# An antibody Fv against a LytTR-family regulator

The starting design was an antibody Fv that sat on an arginine-rich patch of its target, a two-component transcriptional regulator of the LytTR family from Bacteroidota. All structures and outcomes here were computed, and none was checked by experiment.

Target sequence: MAANKKNRFLVQVGDTFRYVETPDVAFFYSEDKLTYLHLFSGKRYIISYSLDQLEGMLDRDVFFRVSRSCISNIRSIRKSSRYFGSRLKLYFEPECPHEVLVSRSRVADFLKWVDGVV

Starting design: VH: EVQLVESGGGLVQPGGSLRLSCAASEITSGTYQMRWVRQAPGKGLEWVSDIFVFGDTYYADSVKGRFSISRDNSKNTMYLQMSDLRAEDTAVYYCAREEYPGDELKEVWGQGTTVTVSS VL: DIQMTQSPASLSASVGDRVTISCQASQDVDNELNWYQHKPGRAPKLLIFDADKLETGVPSRFSGSGSGTHFTLTISSLQPEDIATYYCLQADQAPATFGGGTKVEIK

Modelled complex:
Amino acid sequence: MAANKKNRFLVQVGDTFRYVETPDVAFFYSEDKLTYLHLFSGKRYIISYSLDQLEGMLDRDVFFRVSRSCISNIRSIRKSSRYFGSRLKLYFEPECPHEVLVSRSRVADFLKWVDGVV
Amino acid sequence: EVQLVESGGGLVQPGGSLRLSCAASEITSGTYQMRWVRQAPGKGLEWVSDIFVFGDTYYADSVKGRFSISRDNSKNTMYLQMSDLRAEDTAVYYCAREEYPGDELKEVWGQGTTVTVSS
Amino acid sequence: DIQMTQSPASLSASVGDRVTISCQASQDVDNELNWYQHKPGRAPKLLIFDADKLETGVPSRFSGSGSGTHFTLTISSLQPEDIATYYCLQADQAPATFGGGTKVEIK
Repeated sequence: MAANKKNRFLVQVGDTFRYVETPDVAFFYSEDKLTYLHLFSGKRYIISYSLDQLEGMLDRDVFFRVSRSCISNIRSIRKSSRYFGSRLKLYFEPECPHEVLVSRSRVADFLKWVDGVV
Repeated sequence: EVQLVESGGGLVQPGGSLRLSCAASEITSGTYQMRWVRQAPGKGLEWVSDIFVFGDTYYADSVKGRFSISRDNSKNTMYLQMSDLRAEDTAVYYCAREEYPGDELKEVWGQGTTVTVSS
Repeated sequence: DIQMTQSPASLSASVGDRVTISCQASQDVDNELNWYQHKPGRAPKLLIFDADKLETGVPSRFSGSGSGTHFTLTISSLQPEDIATYYCLQADQAPATFGGGTKVEIK
């Protein structure tokens, strides 16, 4: 039996718990061994999953590991542009506070994913 | 395995022009990036120009406006058009090609072609 | 432009010695750093890419490490055929820039 896709995340703000639904996530970003979950609303939360773990849990039609540090929802990518070294720079809505570059080795698969060929 | 062969070097007077070619021994199905690197006598390696997989080009400040890199993928050949040549452009010019089969980088170099700019 | 400073400029070591060459970038270049071996009369040869990945066919005595601004190339046991000049190259930002080179000789 295939593993269930993760449909929501438990998040904690102070003494309160909330959940966020996975389709509302714009992107995940890893920094300093922490994984941040960024919503389309602009809110962000720290979660306990690594990007490697998330890659196995998420719908691959919707989410793609665009870099070592980032998994993106297709809906959050506003545009991409050429970047030195045969890479692509991604522009997110909502804006990511970090520069996100699709590495040379990922570019072909990224473009297939954007075109709907996974 | 892919081999690269540079050609078009020679002796030229200052202000002259040359076109270097870098021909690959095999046609590949993928898009690749290519690079020119030069070494002047007694000097280290100097990056000259790149053409990347999307066709965008970049140049060292020392050659910008005078050199033009191009690629004809149907012929597996890269070119470096050099204009307004100067004595400091005297060097051995190497071409290189980078490919990314799977997660592995593969980089191939030519043996170089010599450009001498002298009156 | 990003300046790449290599040290030492030259070194002499005995066969079997561990050799370490460093490369310092004037700005953060992430892991977009390559190491090249260049012998007189021959084309440059890629040894290490992405700071720490060994190119196919390169002996395992070569290794790379570092990220950001400080990088090292290590030869764990120097061999006679390793006599060459070694260069780092950053390719994170245009213009790509080489270090000044490190000439390695056998005592």

Numbering is sequential along each chain. Heavy-chain CDR-H2 lay along target residues Arg82 to Leu88, and CDR-H3 met the helical target residue Arg104. The light chain offered acidic side chains to target Arg87 and Arg104, and both chains touched target Phe84.

## The rim of the interface

The first variant had aspartate in place of both heavy-chain Glu98 and Lys106, and leucine in place of light-chain Ala91. Glu98 had formed a salt bridge with target Arg104, Lys106 had no lasting contact, and Ala91 had grazed target Phe84 and Arg87. Predicted binding was improved, and all three edits were kept. Asp98 retained the bridge and added a backbone hydrogen bond to Arg104, while the other positions engaged no more than before. The shorter acid may have fitted better, but it was not tested alone.

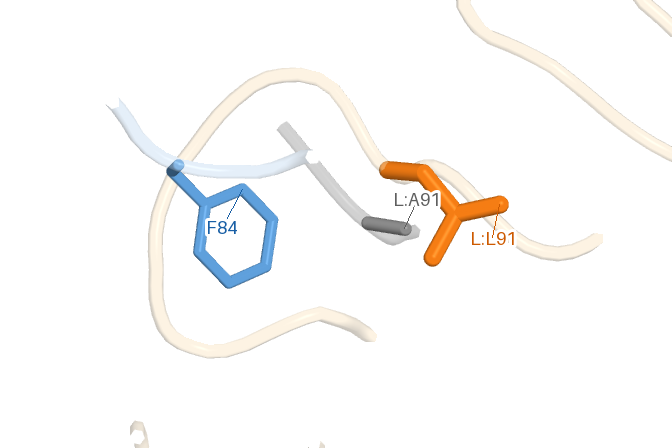
Leucine (orange) in place of light-chain Ala91 (gray), with target Phe84 (blue). These views use one predicted model apiece and draw its polar contacts as dashes; the text goes by what most predictions agree on, which may be fewer bonds.

Next came aspartate in place of heavy-chain Thr31, glutamate in place of heavy-chain Asp56, and tryptophan in place of light-chain Asp30. These had respectively brushed target Arg104, rested against target Arg82 and paired with target Arg68. The set was predicted to be deleterious and was dropped. Glu56 gained a salt bridge to Arg82, but Trp30 gave up the one to Arg68, and heavy-chain Val53 and Phe54 lost contacts. Those losses may have outweighed the gains.

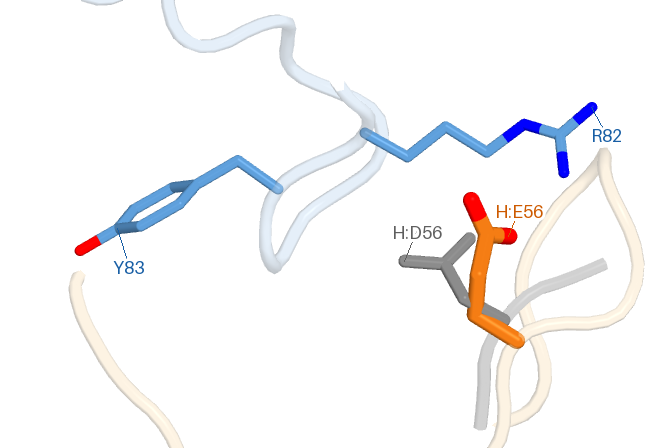
Glutamate in place of heavy-chain Asp56, with target Arg82 and Tyr83.

Phenylalanine was then tried in place of heavy-chain Ser29, a CDR-H1 residue with no persistent target contact. Predicted affinity was far lower, and serine stayed. The complex could not be modelled reliably, perhaps because the ring disturbed the loop's shape.

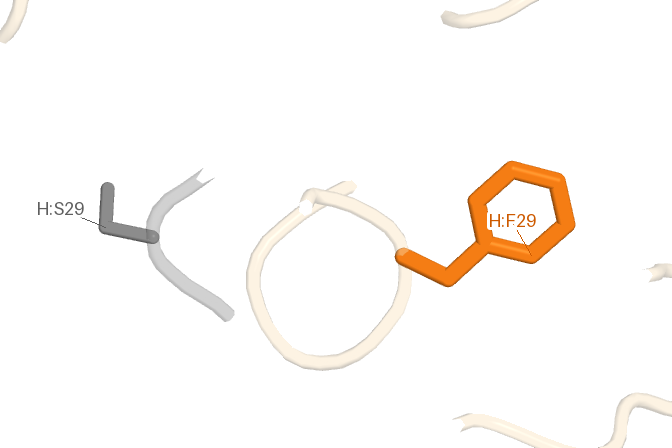
Phenylalanine in place of heavy-chain Ser29, overlaid on the earlier design's pose, with no target residue near enough to draw.

## Around target Ser86 and Arg87

Another variant had serine in place of heavy-chain Phe52, whose ring had covered target Phe84, Gly85 and Ser86. It was superior by the score and became the best design so far. Ser52 touched only Ser86, but heavy-chain Asp50 now reached Phe84, and heavy-chain Asp56 formed a salt bridge with target Arg82. Although heavy-chain Phe54 lost its backbone hydrogen bond, removing the ring apparently let other residues settle against the target.

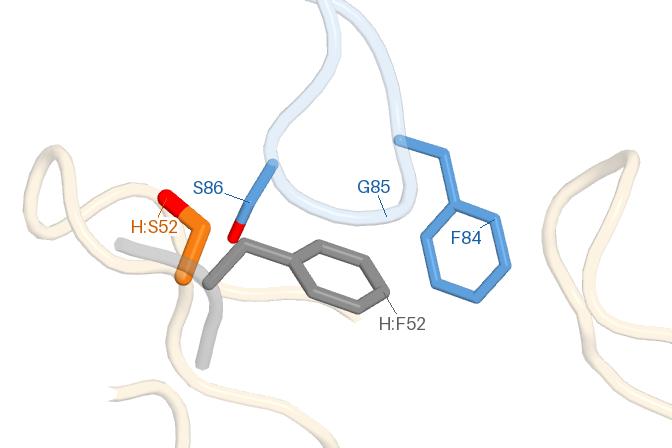
Serine in place of heavy-chain Phe52, with target Phe84, Gly85 and Ser86.

Isoleucine in place of heavy-chain Val53 was combined with leucine in place of heavy-chain Pro101. Val53 had lain against target Ser86 and made a backbone hydrogen bond to it, whereas Pro101 had no stable contact. The pair was predicted to be beneficial and was carried forward. Ile53 kept the same interactions and Leu101 made none, so the contacts did not explain the gain.

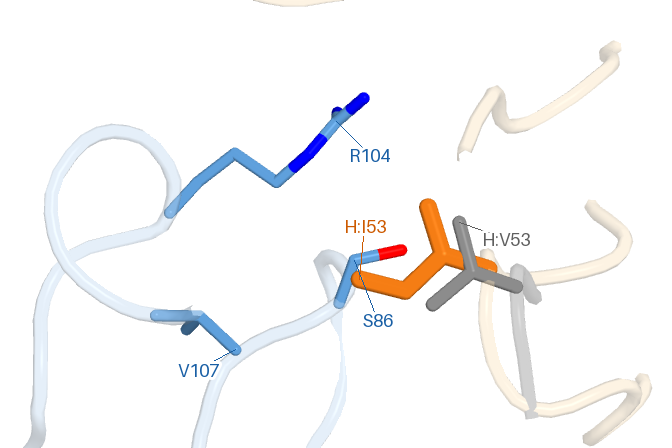
Isoleucine in place of heavy-chain Val53, with target Ser86, Arg104 and Val107.

The following variant carried glutamate in place of heavy-chain Gln33, tryptophan in place of light-chain Gln93, and leucine in place of light-chain Ala96. Gln33 had hydrogen-bonded to target Ser86 and touched target Arg104. Gln93 had skimmed target Phe84 and Arg87, and Ala96 had rested on Phe84. Predicted binding was sharply reduced, and the edits were discarded. Glu33 gained a salt bridge to Arg104 and Trp93 met target Tyr83 and Phe84. However, heavy-chain Trp47 and Asp50 lost Phe84, and heavy-chain Asp98 lost its backbone hydrogen bond. The added bulk may have displaced Phe84 from its seat between the chains.

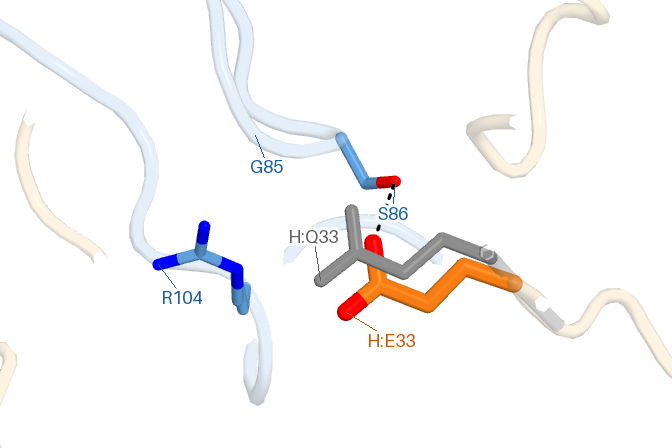
Glutamate in place of heavy-chain Gln33, with target Gly85, Ser86 and Arg104.

Alanine in place of heavy-chain Gly102 was tested with phenylalanine in place of light-chain Glu32. The glycine had just reached target Ser105, and the glutamate had lain along target Arg87 in a salt bridge. This variant was inferior by the score and was set aside. Ala102 held no contact, and Phe32 touched Arg87 but could not balance its charge, a plausible source of the decline.

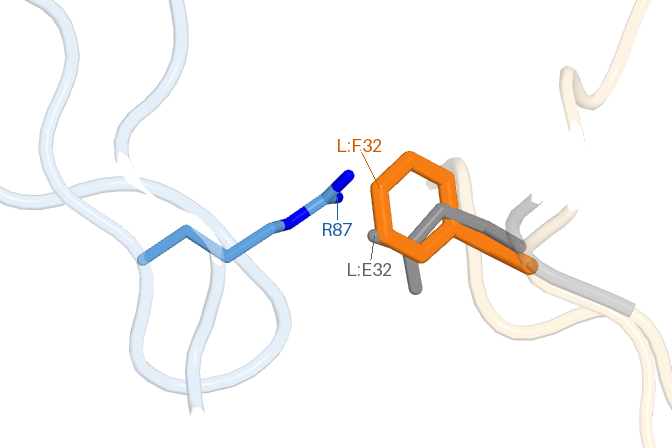
Phenylalanine in place of light-chain Glu32, with target Arg87.

The next edits were arginine in place of heavy-chain Ser52, aspartate in place of heavy-chain Ile53, and glycine in place of light-chain Ala96. The heavy-chain pair had pressed against target Ser86, and the alanine against target Phe84. Predicted affinity was much lower, and none was kept. No dependable binding geometry emerged. Crowding and buried charge beside Ser86 were possible causes, though the edits could not be separated.

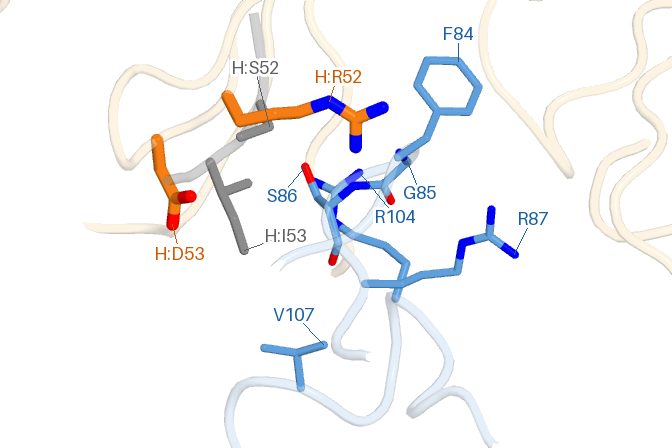
Aspartate in place of heavy-chain Ile53 and arginine in place of heavy-chain Ser52, overlaid on the earlier design's pose, with target Phe84 to Arg87, Arg104 and Val107.

## Target Phe84 and its surroundings

One variant combined aspartate in place of heavy-chain Ser52, serine in place of heavy-chain Tyr58, and valine in place of light-chain Asp92. Ser52 had touched target Ser86 and Tyr58 target Phe84, while Asp92 had held target Arg87 by a salt bridge and a backbone hydrogen bond. With predicted binding reduced, the variant was abandoned. Each new residue still met the same partner, but Val92 kept only the hydrogen bond, and heavy-chain Trp47 and Asp50 lost Phe84. The missing charge pair and looser packing may both have contributed.

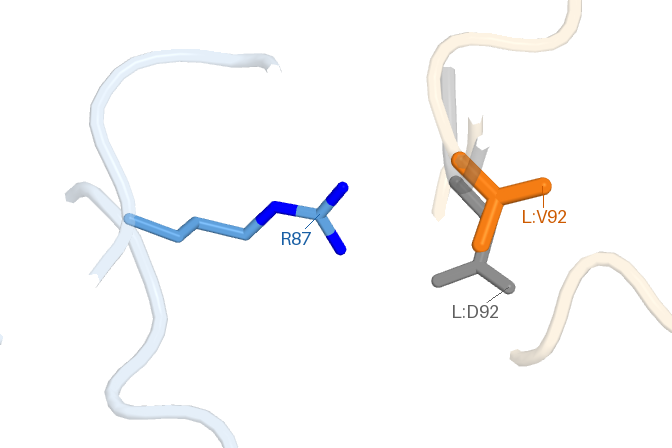
Valine in place of light-chain Asp92, with target Arg87.

Glutamate was then tried in place of light-chain Ala94, which had bordered target Phe84. The edit was predicted to be neutral and was not adopted. Glu94 still met the ring and formed no salt bridge. Heavy-chain Asp50 lost Phe84, suggesting that this contact alone mattered little.

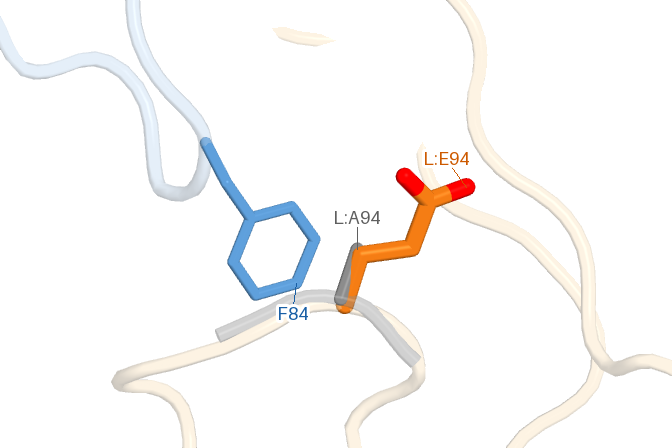
Glutamate in place of light-chain Ala94, with target Phe84.

A heavy-chain variant had tryptophan in place of Tyr32, tyrosine in place of Asp56, and arginine in place of Tyr100. Tyr32 had grazed target Arg104, Asp56 had paired with target Arg82, and Tyr100 had covered target Arg104 and Ser105. The combination was predicted to be strongly deleterious and was rejected. Trp32 remained marginal, Tyr56 lost the salt bridge, and Arg100 touched only Arg104. Removing an acid and adding a base probably both suited this positive surface poorly.

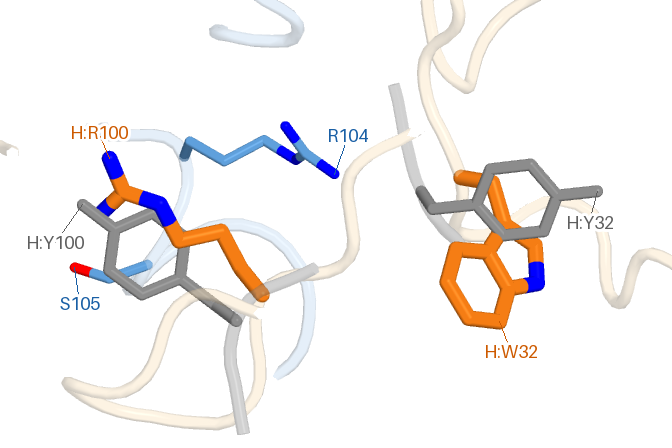
Arginine in place of heavy-chain Tyr100 and tryptophan in place of heavy-chain Tyr32, with target Arg104 and Ser105.

Tyrosine in place of heavy-chain Ser52, the neighbor of target Ser86, was tested alone. Predicted affinity was lower, so serine remained. Like the original phenylalanine, Tyr52 spanned target Phe84 to Ser86, while heavy-chain Trp47 and Asp50 lost Phe84. A ring here seemed to gain its contacts at the expense of the overall fit.

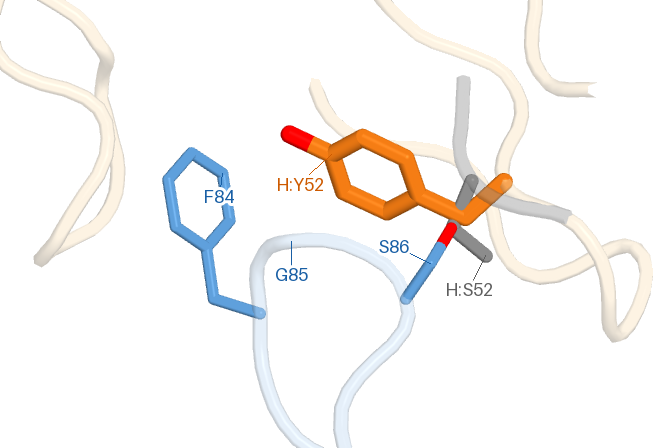
Tyrosine in place of heavy-chain Ser52, with target Phe84, Gly85 and Ser86.

## CDR-H3 and the aromatic contacts

Threonine was put in place of heavy-chain Asp103, which had only brushed target Ser105. Predicted binding was essentially unchanged, and aspartate stayed. Thr103 made no lasting contact, consistent with a peripheral position.

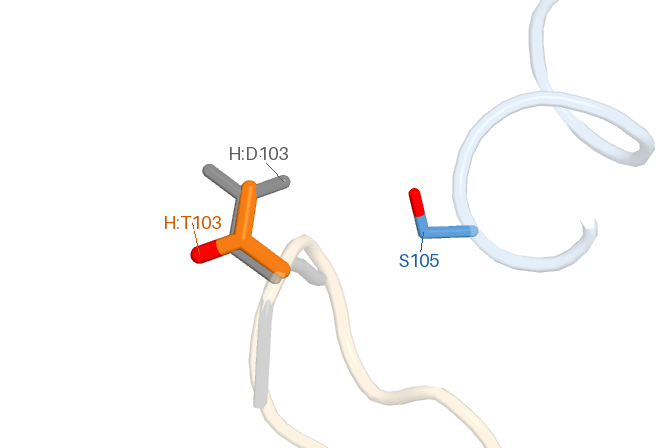
Threonine in place of heavy-chain Asp103, with target Ser105.

Asparagine in place of heavy-chain Asp106 altered a position with no regular target contact. The variant was about equal by the score and was not retained. Asn106 also stayed clear of the target, so the negative charge appeared dispensable.

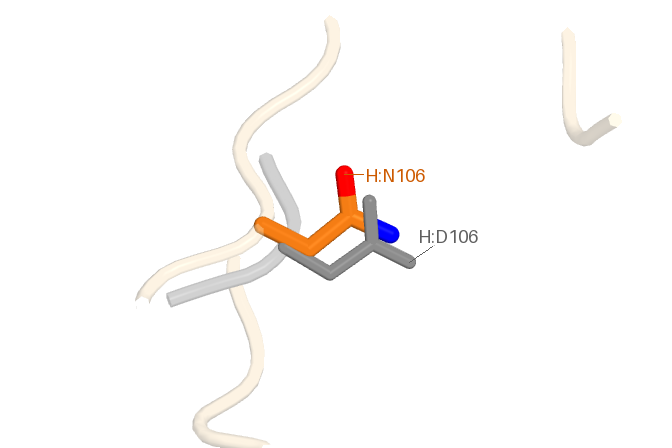
Asparagine in place of heavy-chain Asp106, with no target residue near enough to draw.

Phenylalanine was put in place of both heavy-chain Tyr58, against target Phe84, and heavy-chain Tyr100, against target Arg104 and Ser105. The pair was predicted to be neutral, and the best design so far stood. Both rings kept their contacts, suggesting that the hydroxyl groups added little.

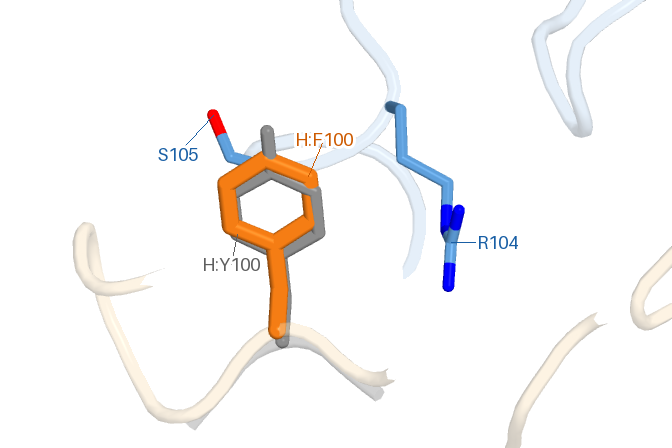
Phenylalanine in place of heavy-chain Tyr100, with target Arg104 and Ser105.

## The interface as a whole

The best design overall carried heavy-chain Ser52, Ile53, Asp98, Leu101 and Asp106, with light-chain Leu91. Its interface was confidently modelled, and its predicted binding was greatly improved over the start.

Final design: VH: EVQLVESGGGLVQPGGSLRLSCAASEITSGTYQMRWVRQAPGKGLEWVSDISIFGDTYYADSVKGRFSISRDNSKNTMYLQMSDLRAEDTAVYYCARDEYLGDELDEVWGQGTTVTVSS VL: DIQMTQSPASLSASVGDRVTISCQASQDVDNELNWYQHKPGRAPKLLIFDADKLETGVPSRFSGSGSGTHFTLTISSLQPEDIATYYCLQLDQAPATFGGGTKVEIK

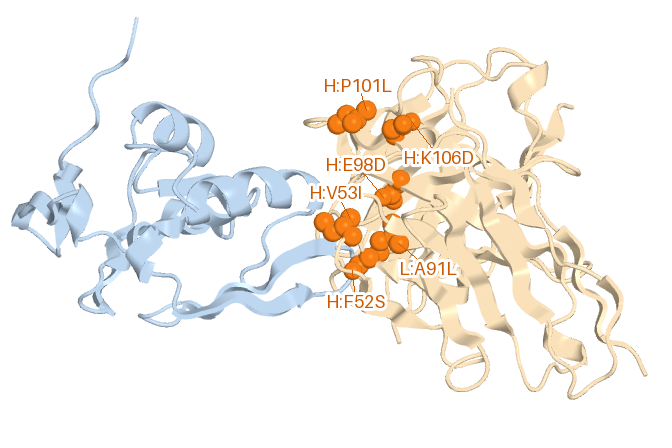
The final complex, with the target pale blue, the binder pale orange, and side chains that differ from the start as orange spheres.

The predictions favored an acid opposite each target arginine in the site: heavy-chain Asp56 for Arg82, heavy-chain Asp98 for Arg104, light-chain Asp30 for Arg68, and light-chain Glu32 and Asp92 for Arg87. Every variant that removed one of these charges fared worse, although always alongside other edits.

Target Phe84 was best accommodated by heavy-chain Trp47, Asp50 and an aromatic residue at 58, with light-chain Ala94 and Ala96 alongside. Around target Ser86, the preferred heavy-chain residues were Gln33, a small serine at 52 and a branched hydrophobic residue at 53. Heavy-chain Phe54 covered target Arg82, Leu88 and Val107, and either tyrosine or phenylalanine at heavy-chain 100 served target Arg104 and Ser105.

The predictions argued against rings at heavy-chain 29 and 52 and, less directly, against light-chain bulk around target Phe84 or positive charge beside target Arg104. Extra contacts did not by themselves make a better design when they came at the cost of existing ones.